# Mutational analysis of a minibinder against a DUF2508 protein

The target is a DUF2508 domain-containing protein from Oscillospiraceae.

Target sequence: MTEINRYREPQKEAPRETLWEELDRVNRELNRAEELFNVVTEDALIEACTYRIQTLLTYRTYLLRMARQQAPSAQPVSAAL

Starting binder sequence: MDKIKELNEKLENTPPAELSFSTVRELVDAYMPILDKVEAGEKLSDDEKLYIRNFSKLLRATMKILSQ

A model of the two together, with the target as the first chain:
Amino acid sequence: MTEINRYREPQKEAPRETLWEELDRVNRELNRAEELFNVVTEDALIEACTYRIQTLLTYRTYLLRMARQQAPSAQPVSAAL
Amino acid sequence: MDKIKELNEKLENTPPAELSFSTVRELVDAYMPILDKVEAGEKLSDDEKLYIRNFSKLLRATMKILSQ
Repeated sequence: MTEINRYREPQKEAPRETLWEELDRVNRELNRAEELFNVVTEDALIEACTYRIQTLLTYRTYLLRMARQQAPSAQPVSAAL
Repeated sequence: MDKIKELNEKLENTPPAELSFSTVRELVDAYMPILDKVEAGEKLSDDEKLYIRNFSKLLRATMKILSQ
């Protein structure tokens, strides 16, 4: 039984995954897709890589916009670099 | 459980502005294996072809909103 004394203010946190983890995954998949695009020479493979990259770039932009909206004015904890 | 049929129903019955983050992530995650099939030259089911059409409409609308 866990007692919580923070019922006064609801949190706006993502329930499962953080947007940072999803951005990391998308960036990794983009790097992988870009590496493949640099070595493929078949037209059909080039088209498939292009669709994948286009989808990942759009999704990444969506995630960045979500991150700005969820905590745009909140002080970044460790993003002082 | 037919994930693609479920996601097609969500796309057709839920306005894009009402899609949650977790639903958007599911939609993207379901799209990538379909691209894998295309890359391998595999035939797509009717549900998968419908999904490409529905997802492409969502993707184009999202790109337009995000750019302006």

All structures and effects on binding are computational predictions, not measurements.

## Trial 1: R25N

The starting binder has no reliably modelled pose, so its R25, in helix 2, has no assignable contacts. With R25N, predicted affinity is lower. The pose remains uncertain, leaving the loss unexplained, and the mutation is dropped.

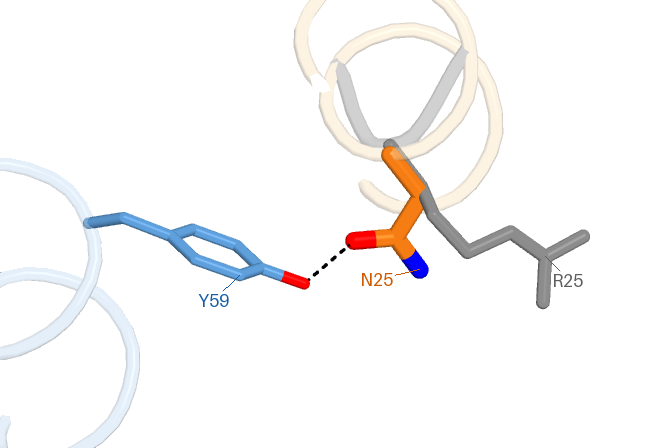
R25N near target Y59, with the old binder laid onto the new pose (old side chain gray, new orange, target residues blue). Throughout, dashed lines are the polar contacts of just the one model drawn; the text follows the consensus of the predictions, so the two can differ.

## Trial 2: A17E

A17E places a charge in a binder loop, again with no earlier contacts to compare. It is expected to enhance affinity and is carried forward. E17 makes no persistent contact with the target, so direct interactions do not explain the gain.

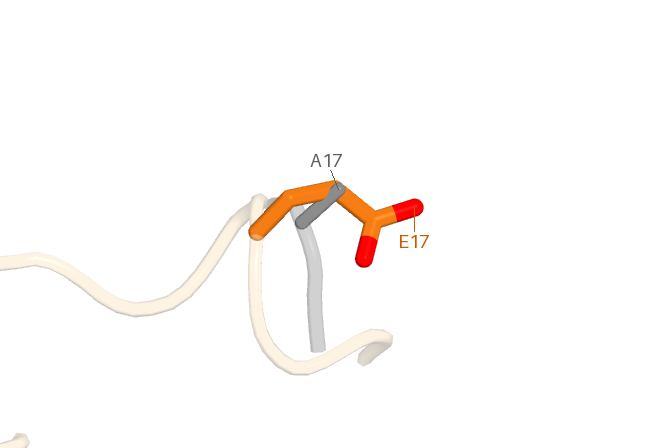
A17E, with no target residue close enough to draw.

## Trial 3: F21N/L59V

Binder F21 nestles among target A14, T18, L19, E22, L63 and M66, while L59 in helix 3 meets target T55 and T58. Predicted affinity is far lower for F21N/L59V, which is discarded. No reliable pose remains, plausibly because both mutations remove nonpolar surface.

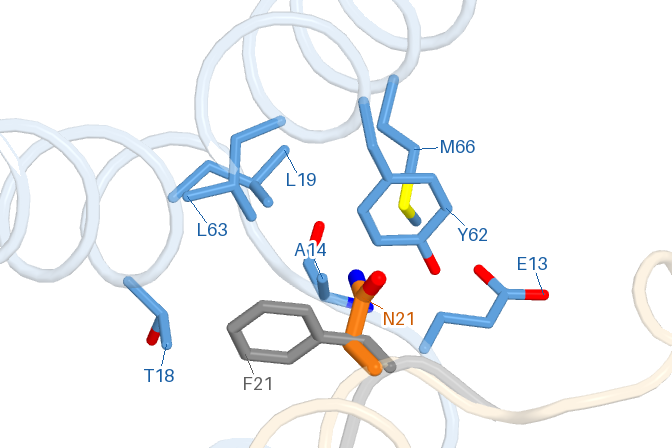
F21N laid onto the earlier pose, near target T18, L19, L63 and M66.

## Trial 4: R25K/Q68R

Binder R25 lies against target E22, and the terminal Q68 grazes target R65. R25K/Q68R has higher predicted affinity and becomes the best design so far. K25 still meets E22 but sits near the like-charged target R25, while R68 only brushes R65. These contacts offer no clear reason for the gain.

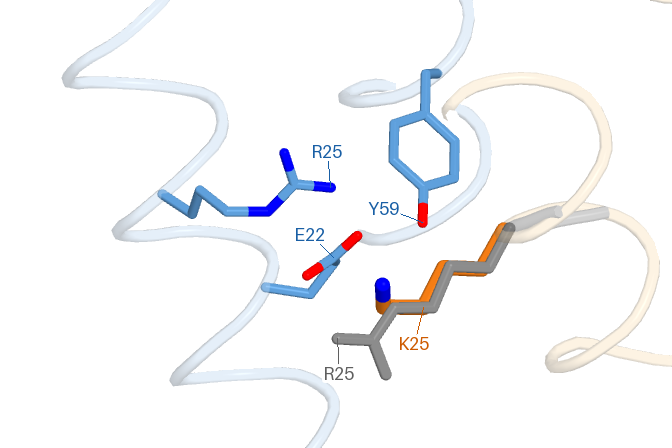
Binder R25K beside target E22, R25 and Y59.

## Trial 5: V24L/D36P

In binder helix 2, V24 rests against target Y59 and Y62, and D36 forms a salt bridge with target R52. V24L/D36P is expected to reduce affinity sharply and is rejected. The binder can no longer be placed reliably. Proline removes the charge and may distort the helix, though leucine could also contribute.

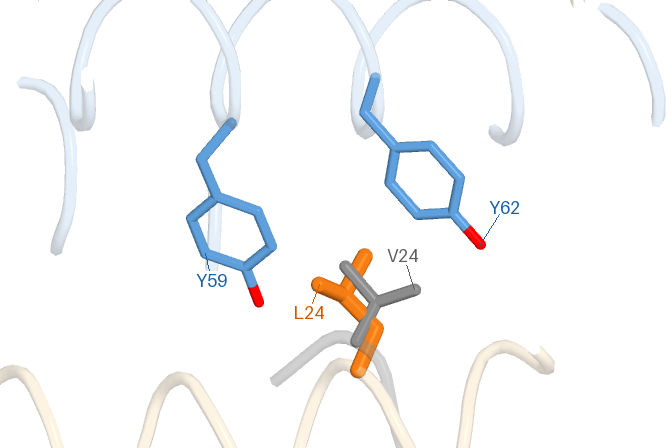
V24L beside target Y59 and Y62.

## Trial 6: F21L

F21L replaces the binder ring that contacts target A14, T18, L19, L63 and M66. Predicted affinity is lower, so phenylalanine stays. L21 retains only L19, and binder M63 loses target Q54. Leucine is probably too small to span this patch, despite being hydrophobic.

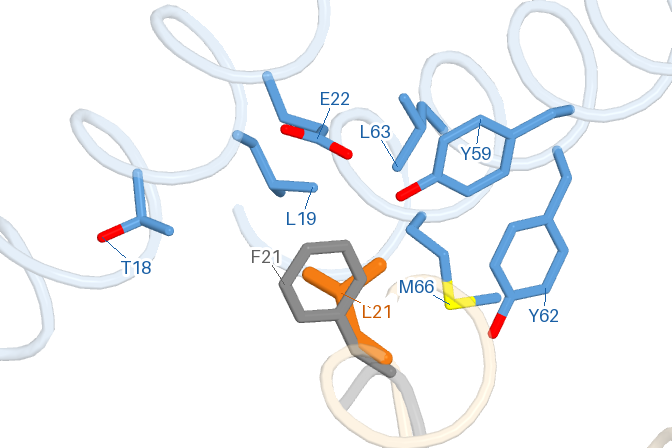
F21L among target T18, L19, L63 and M66.

## Trial 7: F55Y/L66F

Binder F55 touches target T55, while binder L66 contacts target T61, Y62 and R65, with a backbone hydrogen bond to R65. F55Y/L66F gives much lower predicted affinity and is dropped. Y55 gains a hydrogen bond to T55, but F66 loses Y62 and the backbone bond, and binder M63 loses target Q54 and T58. The added bulk may unseat helix 3.

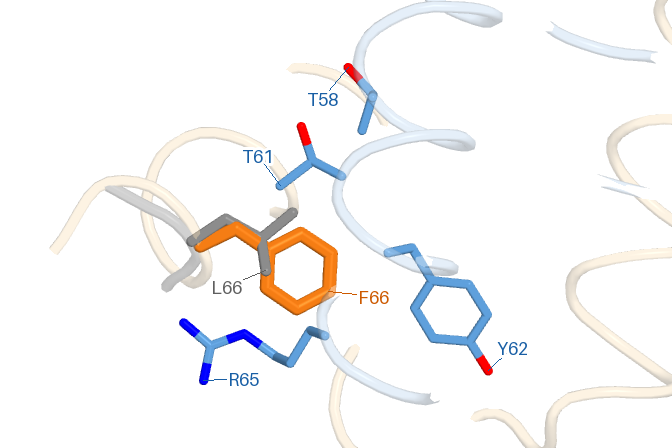
L66F with target T58, T61, Y62 and R65.

## Trial 8: V24I/T62L

Binder V24 sits against target Y59 and Y62, and binder T62 against target T58. V24I/T62L is expected to enhance affinity, and both mutations are kept. I24 retains both tyrosines, L62 skims target T58 and L81, and binder M63 loses target Q54. Isoleucine may fill the site better, or leucine may stabilize helix 3; their effects are not separated.

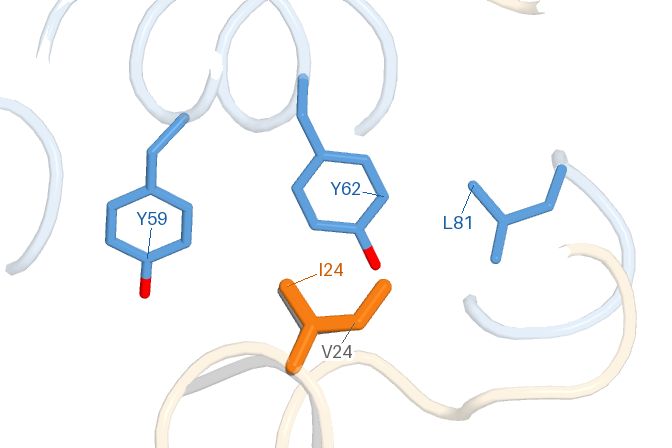
V24I with target Y59, Y62 and L81.

## Trial 9: F21N/V28G

Binder F21 now contacts target T18, L19 and L63, and binder V28 leans on target Y59. With F21N/V28G, predicted affinity is far lower, and neither mutation is retained. The pose becomes uncertain, probably because hydrophobic packing is lost and glycine loosens helix 2.

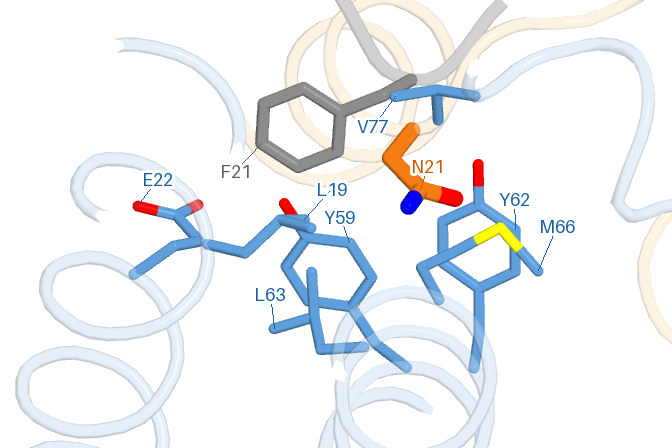
F21N laid onto the earlier pose, near target L19, Y59 and L63.

## Trial 10: F21L/S56A

F21L/S56A changes the same phenylalanine and a helix 3 serine with no lasting target contact. The pair is expected to reduce affinity and is set aside. L21 reaches target L19 and Y62 but misses T18 and L63, and A56 remains unengaged. Given trial 6, losing the ring is the likelier cause.

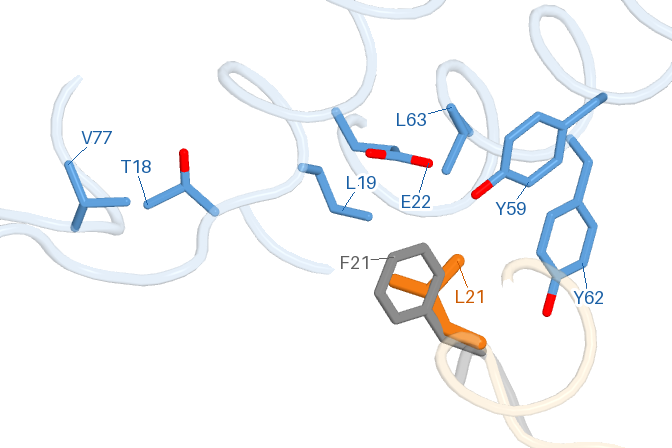
F21L near target T18, L19, Y62 and L63.

## Trial 11: L59I/A61S

Binder L59 contacts target T55 and T58, whereas binder A61 has no consistent partner. L59I/A61S leaves predicted affinity about the same and is not adopted. I59 keeps both threonines and S61 gains no partner, suggesting that either leucine isomer fits at position 59.

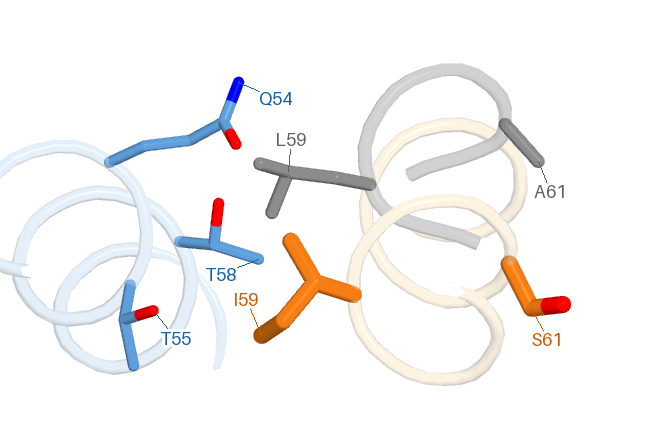
L59I/A61S with target Q54, T55 and T58.

## Trial 12: L19H/D36E

The binder's loop residue L19 grazes target L81, and its D36 pairs with target R52. Predicted affinity is lower for L19H/D36E, which is discarded. H19 brushes target Y62, and E36 makes only marginal contact with R52. The longer acid may have the wrong reach for the salt bridge, although histidine could share responsibility.

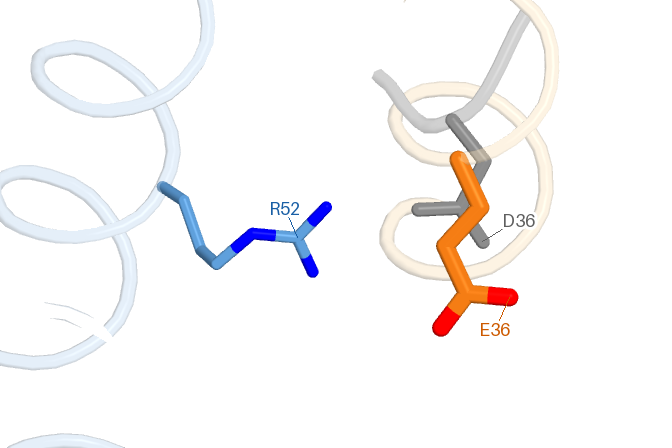
D36E beside target R52.

## Trial 13: F21R/V28W

Binder F21 meets target T18, L19 and L63, and binder V28 meets target Y59. F21R/V28W is expected to reduce affinity greatly and is rejected. No dependable pose emerges. Arginine probably suits the largely nonpolar patch poorly, and tryptophan may crowd Y59.

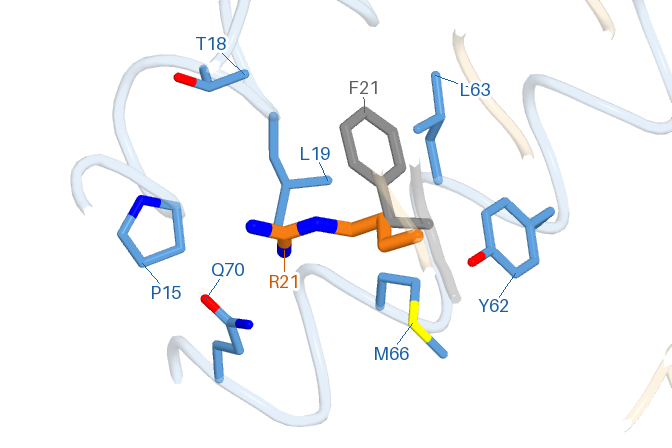
F21R among target T18, L19, L63 and M66.

## Trial 14: L19K/L35A

Binder L19 lightly touches target L81, while binder L35 lies against target Y51 and R52. L19K/L35A has lower predicted affinity and is dropped. The binder adopts a different pose, with A35 against target T61 and K19 lacking a stable partner. L35 may help hold the earlier orientation, but its role is not isolated.

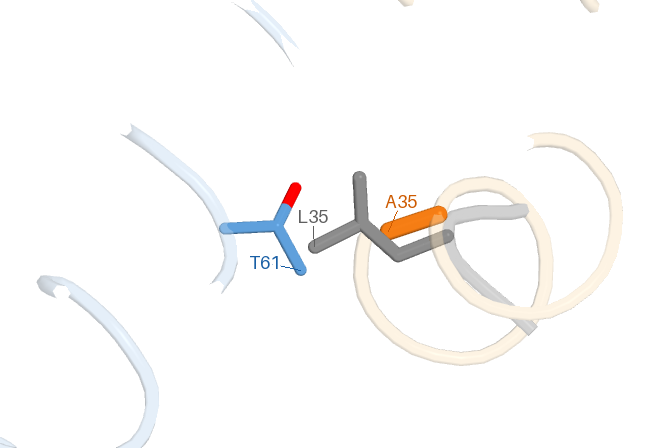
L35A near target T61, with the old binder laid onto the new pose.

## Trial 15: D36Y

D36Y alone replaces the binder aspartate that pairs with target R52. Predicted affinity is much lower, so D36 stays. Y36 still rests against R52 but cannot form a salt bridge, which suggests that charge pairing matters more here than simple contact.

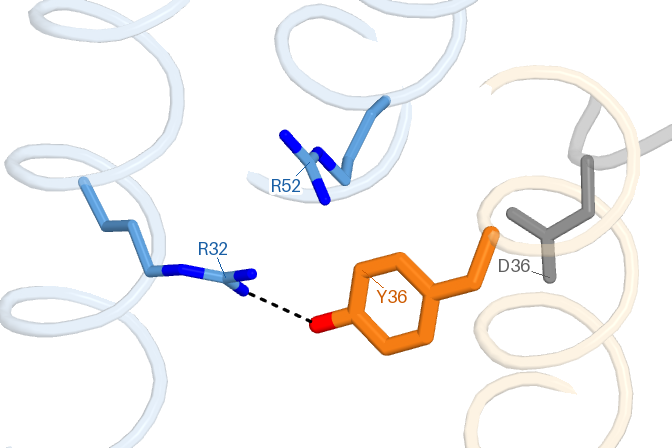
D36Y with target R32 and R52.

## Trial 16: M63Q

M63Q puts an amide where the binder's methionine touches target T58. Predicted affinity is essentially unchanged, and the best design so far stands. Q63 keeps the contact and adds a hydrogen bond to T58, whose benefit may be offset by the cost of shedding water.

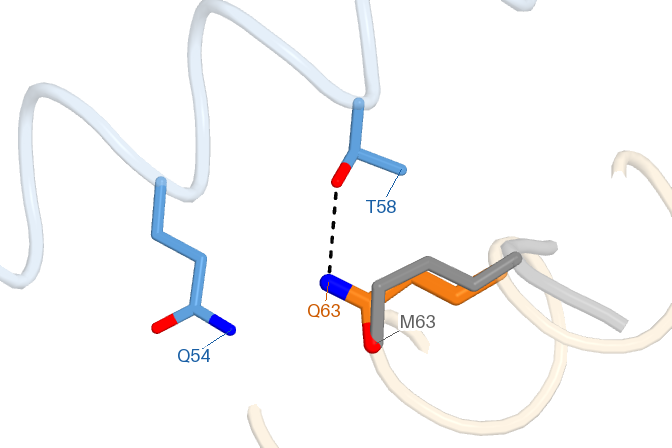
M63Q beside target Q54 and T58.

## Trial 17: E17K/D36P

Binder E17 now skims target L81, and binder D36 bridges to target R52. E17K/D36P is expected to reduce affinity severely and is discarded. As in trial 5, the pose becomes unreliable. The shared proline is the likely cause, though the charge reversal may add to it.

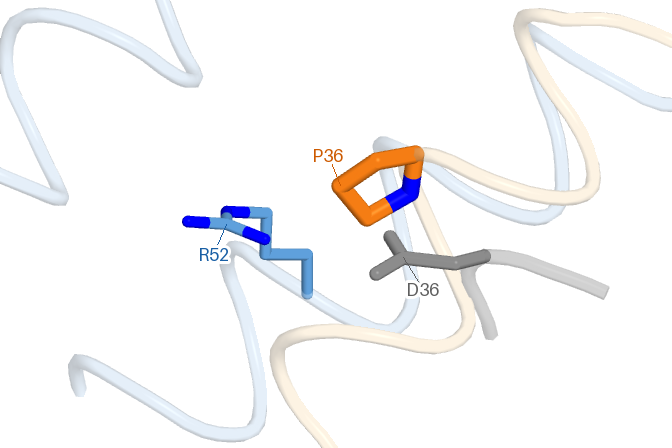
D36P beside target R52.

## Trial 18: P33A/M63Q

Binder P33 lies in helix 2 without a regular target partner, and binder M63 touches target T58. Predicted affinity is higher with P33A/M63Q, and both mutations are kept. A33 gains no contact, while Q63 again hydrogen-bonds to T58. Because M63Q alone changes little, P33A appears to make the difference, alone or together with Q63, perhaps by regularizing the helix.

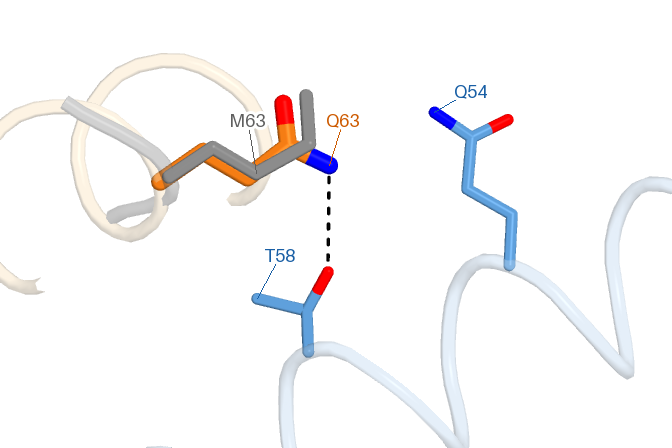
M63Q in the double mutant, with target Q54 and T58.

## Final design and target preferences

The best design overall comes from trial 18 and carries A17E/V24I/R25K/P33A/T62L/M63Q/Q68R. Its interface is confidently modelled, and its predicted affinity is far higher than that of the starting binder.

Final binder sequence: MDKIKELNEKLENTPPEELSFSTIKELVDAYMAILDKVEAGEKLSDDEKLYIRNFSKLLRALQKILSR

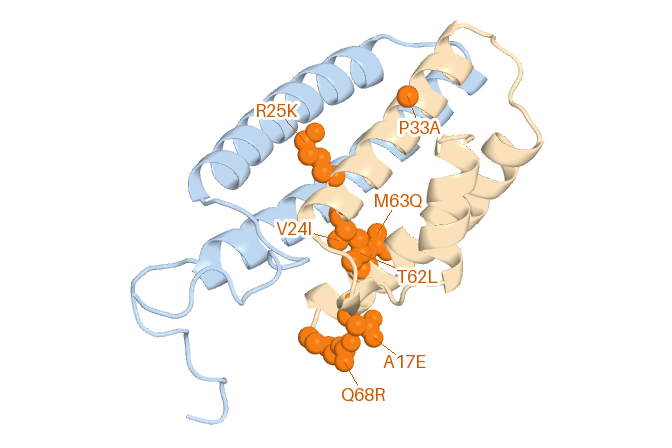
The final complex, with the target pale blue, the binder pale orange and side chains that differ from the start as orange spheres.

The predictions most clearly favor two binder features: an aromatic ring at position 21 against target T18, L19 and L63, and aspartate at 36 paired with target R52. Between them, hydrophobic I24, V28, M32 and L35 cover the target surface from Y62 to Y51. Binder D29 and E39 add salt bridges to target R25 and R52, respectively, although neither is varied.

On helix 3, the predictions favor keeping binder F55 against target T55, and binder L66 against target T61, Y62 and R65. Position 59 accepts leucine or isoleucine, and position 63 methionine or glutamine. The models disfavor smaller or polar residues at 21, replacement of D36 and proline within helix 2. Evidence from paired mutations also cautions against drastic size changes at 28, truncation at 35 and added bulk at both 55 and 66.